# Changing a minibinder's interface with a Kutzneria protein

The target is a ferric siderophore reductase C-terminal domain-containing protein from Kutzneria.

Target sequence: MADRIVTADALTDPGVVAELVALSGRQWATADRRVAGTLWWYTTSSILLTPFLTRLAEVDLAPDPELSGVRLHINPEGRLLNAQPTRLLSTVDELPGRLRAALDAVLPVLAEASGTRVRPLWAITADSLANVLLRAWRGLGDPDRGAAQATELAAAIGAPMPVPRFVEVAVRAGSPPVRLVRRVSCCLIYQAGFAKCASCPHQEPFERLDRMAEAARLL

Starting binder: NKQANKLAAFQLEMLLPQFRPPGSTDTSVKVPEEAYDVVLLMVKMMVKAAEEKGIMPELLRKLEDMQREMERRGPNMTVQEIYELIEKVAQ

Here is the predicted structure of the unmutated complex.
Amino acid sequence: MADRIVTADALTDPGVVAELVALSGRQWATADRRVAGTLWWYTTSSILLTPFLTRLAEVDLAPDPELSGVRLHINPEGRLLNAQPTRLLSTVDELPGRLRAALDAVLPVLAEASGTRVRPLWAITADSLANVLLRAWRGLGDPDRGAAQATELAAAIGAPMPVPRFVEVAVRAGSPPVRLVRRVSCCLIYQAGFAKCASCPHQEPFERLDRMAEAARLL
Amino acid sequence: NKQANKLAAFQLEMLLPQFRPPGSTDTSVKVPEEAYDVVLLMVKMMVKAAEEKGIMPELLRKLEDMQREMERRGPNMTVQEIYELIEKVAQ
Repeated sequence: MADRIVTADALTDPGVVAELVALSGRQWATADRRVAGTLWWYTTSSILLTPFLTRLAEVDLAPDPELSGVRLHINPEGRLLNAQPTRLLSTVDELPGRLRAALDAVLPVLAEASGTRVRPLWAITADSLANVLLRAWRGLGDPDRGAAQATELAAAIGAPMPVPRFVEVAVRAGSPPVRLVRRVSCCLIYQAGFAKCASCPHQEPFERLDRMAEAARLL
Repeated sequence: NKQANKLAAFQLEMLLPQFRPPGSTDTSVKVPEEAYDVVLLMVKMMVKAAEEKGIMPELLRKLEDMQREMERRGPNMTVQEIYELIEKVAQ
């Protein structure tokens, strides 16, 4: 099987998205479309957002997320390897509205193909947005700016995207704490026991991460 | 349950890119000390959670093995070596 190069408007085609969810199901050994689609979005959304948010952080420019101008490289297993925008926005102020428009076009199609509600997919998107901006600003030496920019951008994109949350984790005595995203989306490890996780009580790993920060001074 | 193992491994895998330059592909470099610390701390928390809940004993053993190996090798591991330990959890 060959890799696929398509424009991102392919993600608005229900047939294409249903195929990607099915490929994800094979990769994750699950017949549950809800799990397969959710995991596909977890693995994909950071890669999709990276070119827009990395450029914003590094050079205060924003590539245009309009779907027909974004080239996607997808491997035979349905994994997104790369997203390449071909245009720039005239101003960075346009970015929240343009991201919103792209997400509004894609997420309902994915929700339908996955048999999920759309709100969990928006929550995953907020986590991915925050992770990409933290990563970029950590590389620039200013993770606080990353958290601030992620908060501002998520708020500007607006509901149903939640505002991202962050924690500081003290991982080693005598070292500065590490800023991490406190996930607002479903915790994947609790879904591992599928029959036991009938609802999504997914705050505990993040709350444990907070408690790990306090306990790690004993390491 | 292989799905549980893959989900735990995925959660650990997501931590490493946060400490690497965007677009970085070279995994032969030494893992950043912050990344090593955060991954090890997360593994320890997963071990504690699995012990407390008394579920998924195969996953618990794999996480304990990963914790033990990271502690043995210390922070001089490469990024690739960390991914290899994560892959063992996923199996």

All structures and binding outcomes here are computed predictions, not measurements.

## The first helix and its surroundings

Q: Suppose P17S/R20A/P21A were introduced into the starting binder. What would happen to its binding?

A: It would likely improve, and this variant becomes the current lead. Binder Pro17, in helix 1, only grazes target Arg135. Ser17 hydrogen-bonds to target Asn131 and, through its backbone, to Arg135. The binder also shifts, bringing its Gln3 against target Phe194 and its Leu7 against target Ile189 and Phe194. Serine offers a hydroxyl that proline lacks, a plausible advantage, though the two loop alanines may also contribute.

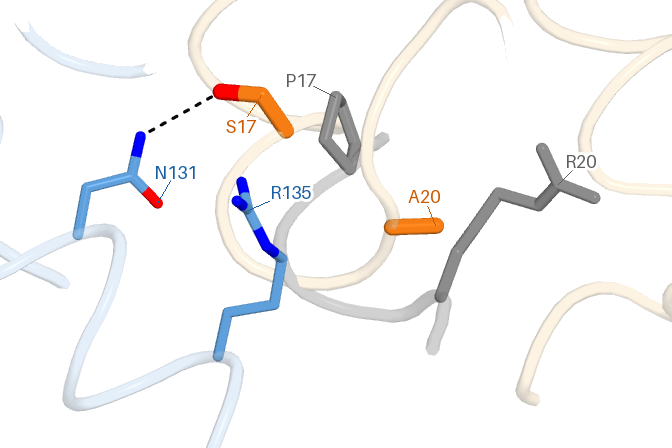
P17S and R20A near target Asn131 and Arg135, with old side chains gray, new ones orange and target residues blue. Dashes in these pictures mark polar contacts in a single prediction; the description keeps to bonds found in a majority of the models.

Q: How does the K6E/L7F/E33R variant compare with the current lead in affinity?

A: It is predicted to fall short. In binder helix 2, Glu33 forms a salt bridge with target Arg172, whereas Arg33 brings a like charge close and may be repelled. Binder Glu6 still rests on target Trp28, while Phe7 keeps target Ile189 but trades Phe194 for Leu39 and Cys187.

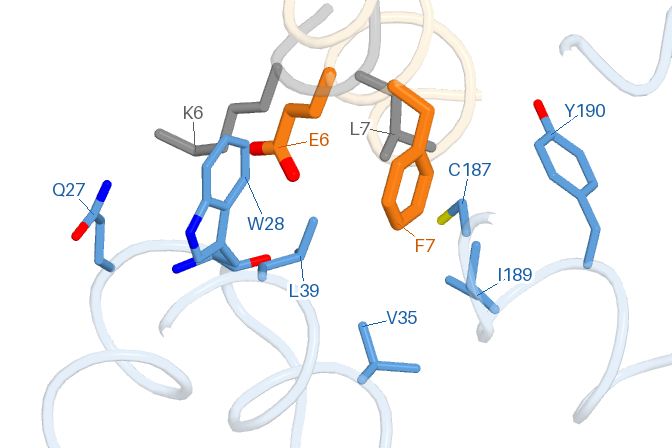
L7F and K6E near target Trp28, Leu39, Cys187 and Ile189.

Q: How would M45E/P75E change the interaction with the target?

A: It likely wouldn't change much, so the current lead stays. Binder Glu45 loses the contact that methionine makes with target Ala215, while binder Glu75, in a loop, gains a salt bridge to target Arg172. The effects may cancel, or both may be small.

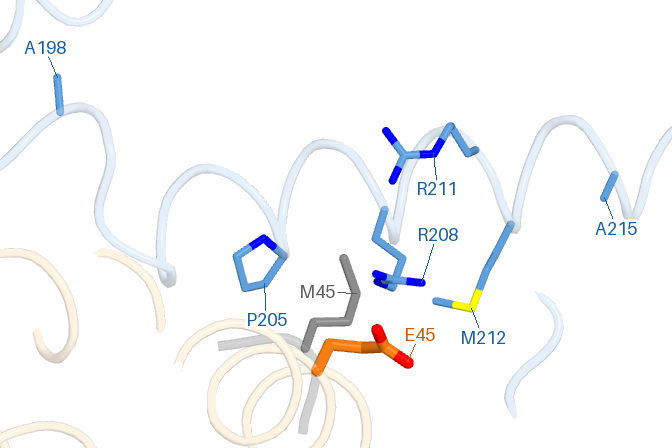
M45E near target Arg208, Met212 and Ala215.

Q: Suppose the current lead took on F10L/F19L. What would happen to its binding?

A: It would probably weaken greatly. Binder Phe10 nestles against target Trp28, Leu39, Tyr42, Thr43 and Ile189, of which leucine reaches only Trp28 and Thr43. Binder Leu19 keeps target Arg138 and Leu180 but loses Val178. Leucine is hydrophobic too, so the broad aromatic ring seems to matter at one or both positions.

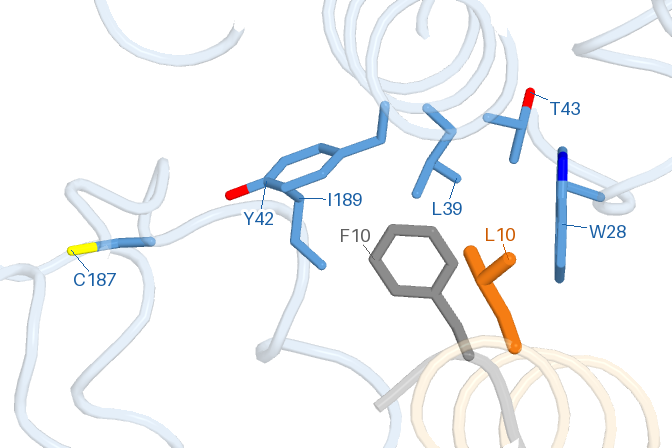
F10L among target Trp28, Leu39, Tyr42, Thr43 and Ile189.

## The second helix's acidic residues and the ends of the first

Q: How does A20L/E34D compare with the current lead?

A: Its predicted affinity is lower. Binder Glu34 forms a salt bridge with target Arg138. Aspartate has the same charge but is one carbon shorter, which probably explains why it loses the bridge and only brushes target Val178. Binder Leu20 gains a backbone hydrogen bond to target Arg135, apparently too little to compensate.

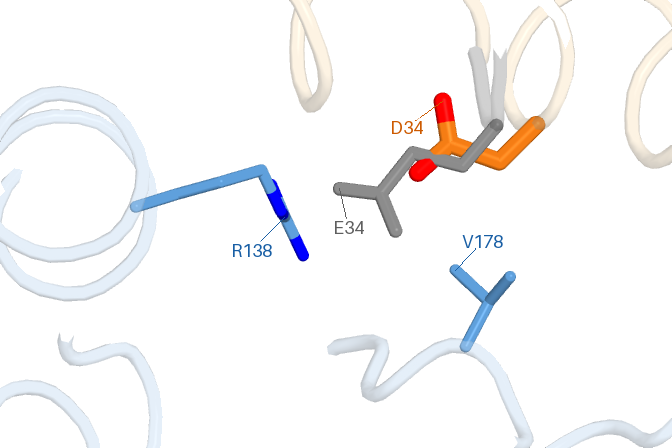
E34D beside target Arg138 and Val178.

Q: How would A4F/E33Y affect the interaction?

A: It would likely stay about the same, and neither change is kept. Binder Phe4 settles on target Gly193, but binder Gln3 and Leu7 lose their packing on target Phe194, and binder Tyr33 gives up the salt bridge to target Arg172. That bridge appears dispensable here, unless the new phenylalanine masks its loss.

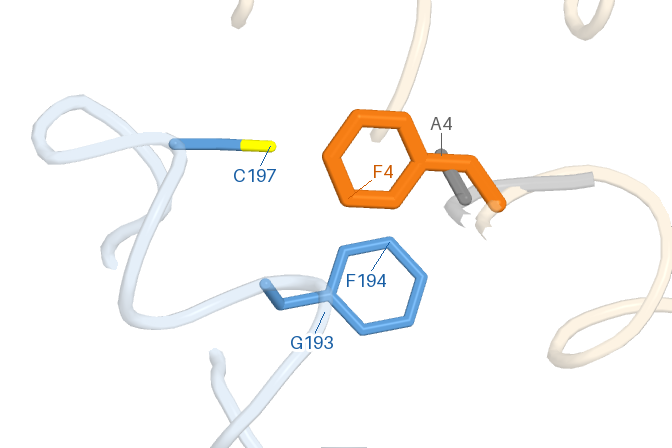
A4F near target Gly193, Phe194 and Cys197.

## The contact face of the first helix

Q: Suppose N1E/Q18I were introduced. What would happen to binding?

A: It would probably weaken sharply. Binder Gln18 lies against target Leu180 and Val181 and hydrogen-bonds to the Val181 backbone. Isoleucine has no polar side-chain group to make that bond, and it leans on target Asn131 instead. Binder position 1 makes no lasting contact either way, so losing the glutamine is the likelier cause.

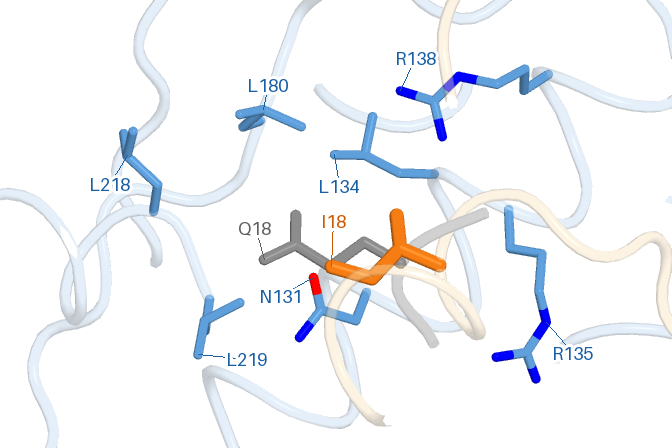
Q18I near target Asn131, Arg138 and Leu180.

Q: How does S17Q/Q18F measure up against the current lead?

A: It is predicted to fall far short. Binder Gln17 loses serine's hydrogen bond to target Asn131. Binder Phe18 touches target Asn131 and Leu180, but its ring cannot replace the bond to the Val181 backbone. Extra bulk seems a poor substitute for well-placed polar groups.

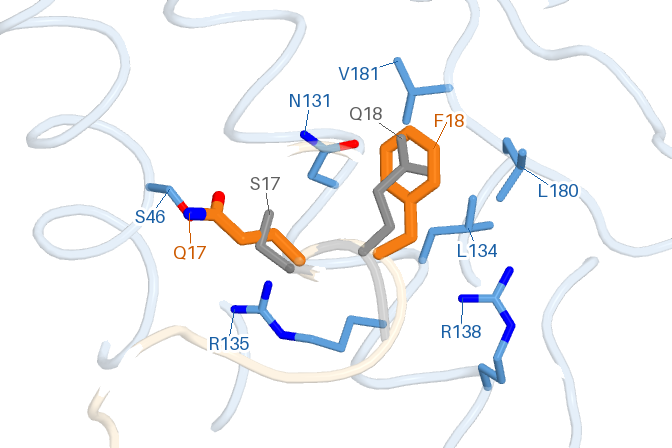
Q18F and S17Q near target Asn131, Arg135, Leu180 and Val181.

Q: How would M14A/S17Y/Q18W change the interaction?

A: It is expected to weaken it greatly. No reliable bound arrangement emerges, so the new contacts are unknown. In the current lead, binder Met14 rests on target Tyr42 and Arg183. Alanine probably leaves that space unfilled, while large rings at binder positions 17 and 18 may crowd the hydrogen-bonding site.

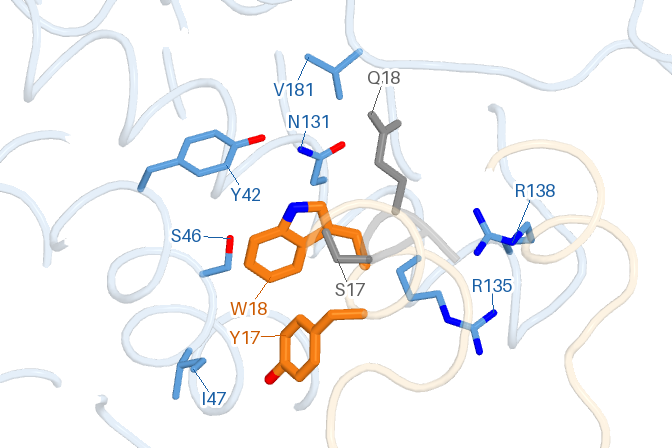
Q18W and S17Y with target Tyr42, Asn131, Arg138 and Val181.

Q: Suppose the binder carried L7R/F10L/F19M. What would become of its binding?

A: It would probably be much weaker. This variant cannot be placed reliably either, so any explanation is tentative. It removes the same aromatic rings as F10L/F19L and puts a charge where binder Leu7 meets the target's nonpolar Ile189 and Phe194.

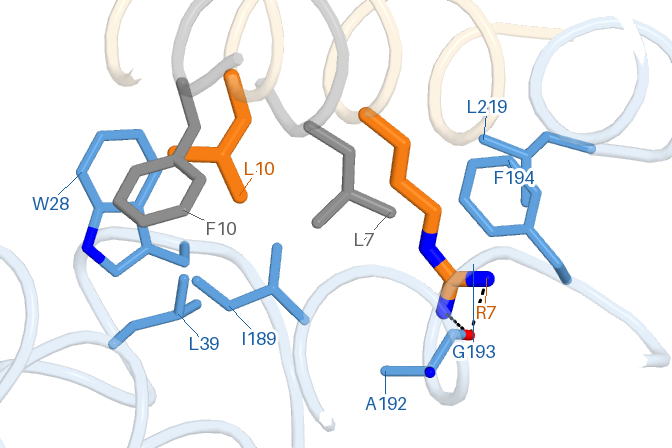
L7R and F10L with target Trp28, Leu39, Ile189 and Phe194.

Q: How does K6G/M14L/F19L compare with the current lead in affinity?

A: It falls far short in the prediction. Binder Gly6 scarcely reaches target Trp28, and binder Leu19 keeps target Leu180 but loses Arg138 and Val178. Binder Leu14 retains methionine's partners, making the other changes likelier causes. Glycine also tends to destabilize helices.

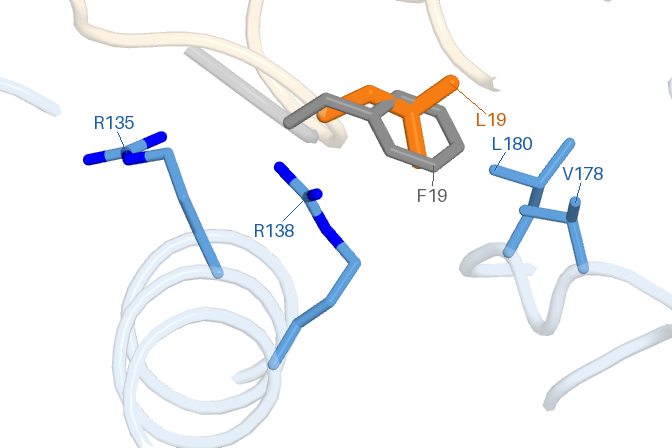
F19L near target Arg138, Val178 and Leu180.

## The surface around target Trp28 and the interface edges

Q: How would Q3Y/A20Y alter the interaction?

A: It is predicted to strengthen it, and both changes join P17S/R20A/P21A in the current lead. The contacts do not explain the gain. Binder Tyr3 gives up glutamine's packing on target Phe194 and only skims target Trp28 and Val35. Binder Tyr20, like alanine, just grazes target Arg135. The binder shifts as a whole, and neither tyrosine can be credited alone.

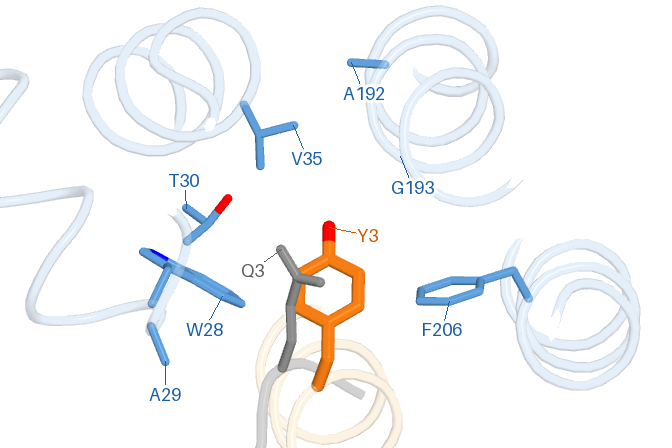
Q3Y near target Trp28, Val35 and Gly193.

Q: Suppose F10I/E33D/L41I were added to this new lead. What would happen to its binding?

A: It would probably weaken. Binder Ile10 keeps target Trp28 and Thr43 but loses Leu39 and Tyr42, much as leucine does. The shorter binder Asp33 loses the salt bridge to target Arg172. Binder Ile41 sits more snugly on target Val171, seemingly without repaying those losses.

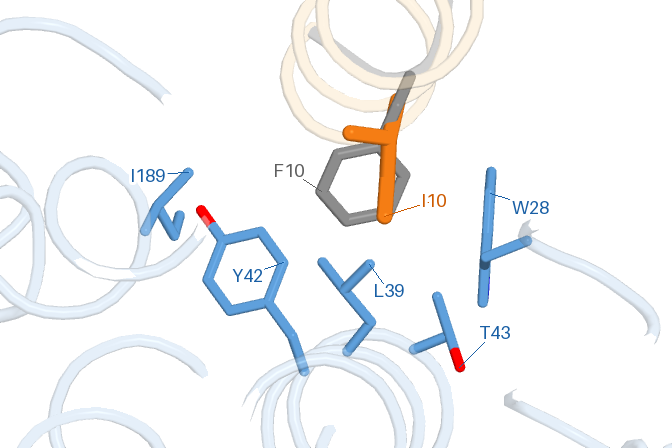
F10I among target Trp28, Leu39, Tyr42 and Thr43.

Q: How does K6A/Y20A compare with the current lead?

A: Its predicted affinity is far lower, although the contacts change too little to explain why. Binder Ala6 still meets target Trp28, binder Ala20 still brushes target Arg135, and binder Glu34 slips off target Val178. Lysine's long chain may cover the tryptophan better, or Tyr20 may help indirectly, but this round cannot separate the two.

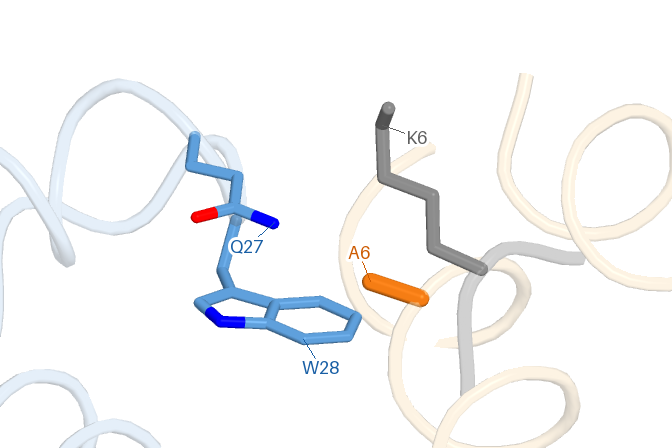
K6A beside target Gln27 and Trp28.

Q: How would V31I/M45E change the interaction?

A: It likely wouldn't, and the current lead stays. Neither binder position holds a lasting contact with the target before or after the changes, which fits the neutral result.

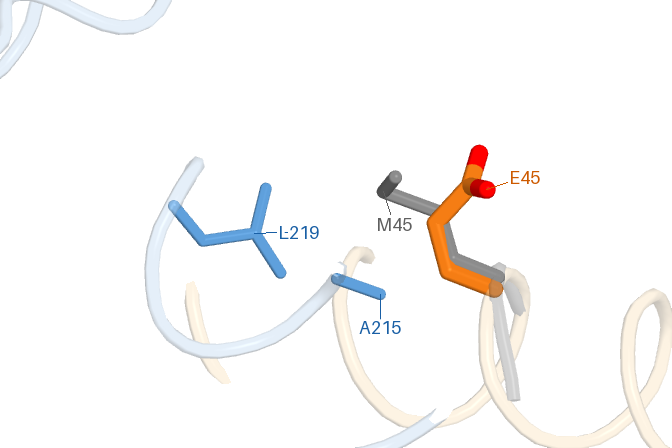
M45E near target Ala215 and Leu219.

## The whole interface

The best design carries Q3Y/P17S/R20Y/P21A and is predicted to bind far better than the starting binder, with a confidently modelled interface.

Final sequence: NKYANKLAAFQLEMLLSQFYAPGSTDTSVKVPEEAYDVVLLMVKMMVKAAEEKGIMPELLRKLEDMQREMERRGPNMTVQEIYELIEKVAQ

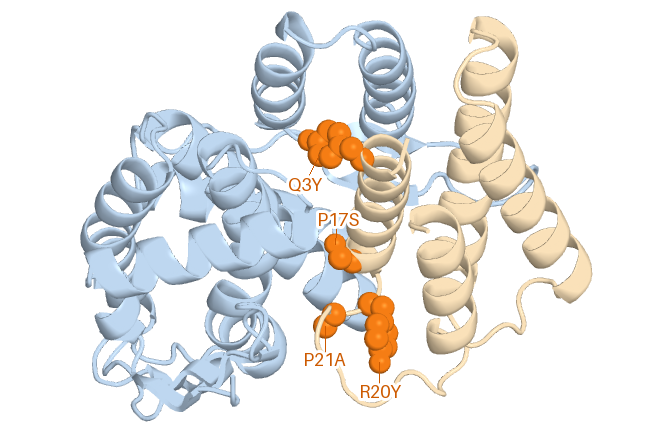
The final complex, with the target pale blue, the binder pale orange and side chains that differ from the start as orange spheres.

The predictions favor a first helix that combines nonpolar packing with well-placed hydrogen bonds. Binder Phe10 spreads its ring across target Trp28, Leu39, Tyr42 and Thr43, and binder Phe19 covers target Arg138, Val178 and Leu180. The binder's Lys6, Leu7 and Met14 add packing through their long or nonpolar side chains. Its small, polar Ser17 bonds to target Asn131, and its Gln18 amide reaches the backbone of target Val181.

On the second helix, they favor acids facing arginines: binder Glu34 pairs with target Arg138, while binder Asp37 and the apparently less essential Glu33 pair with target Arg172. Binder Val38 adds nonpolar contact, though neither it nor Asp37 is varied. Tyrosines at binder positions 3 and 20 are favored together, for unclear reasons.

Because every round combines changes, advice on single positions is an inference. The predictions lean against aliphatic replacements for the binder's Phe10 and Phe19, hydrophobic residues at 18, bulky ones at 17, a trimmed Lys6, shorter acids at 33 and 34, and a positive charge facing target Arg172.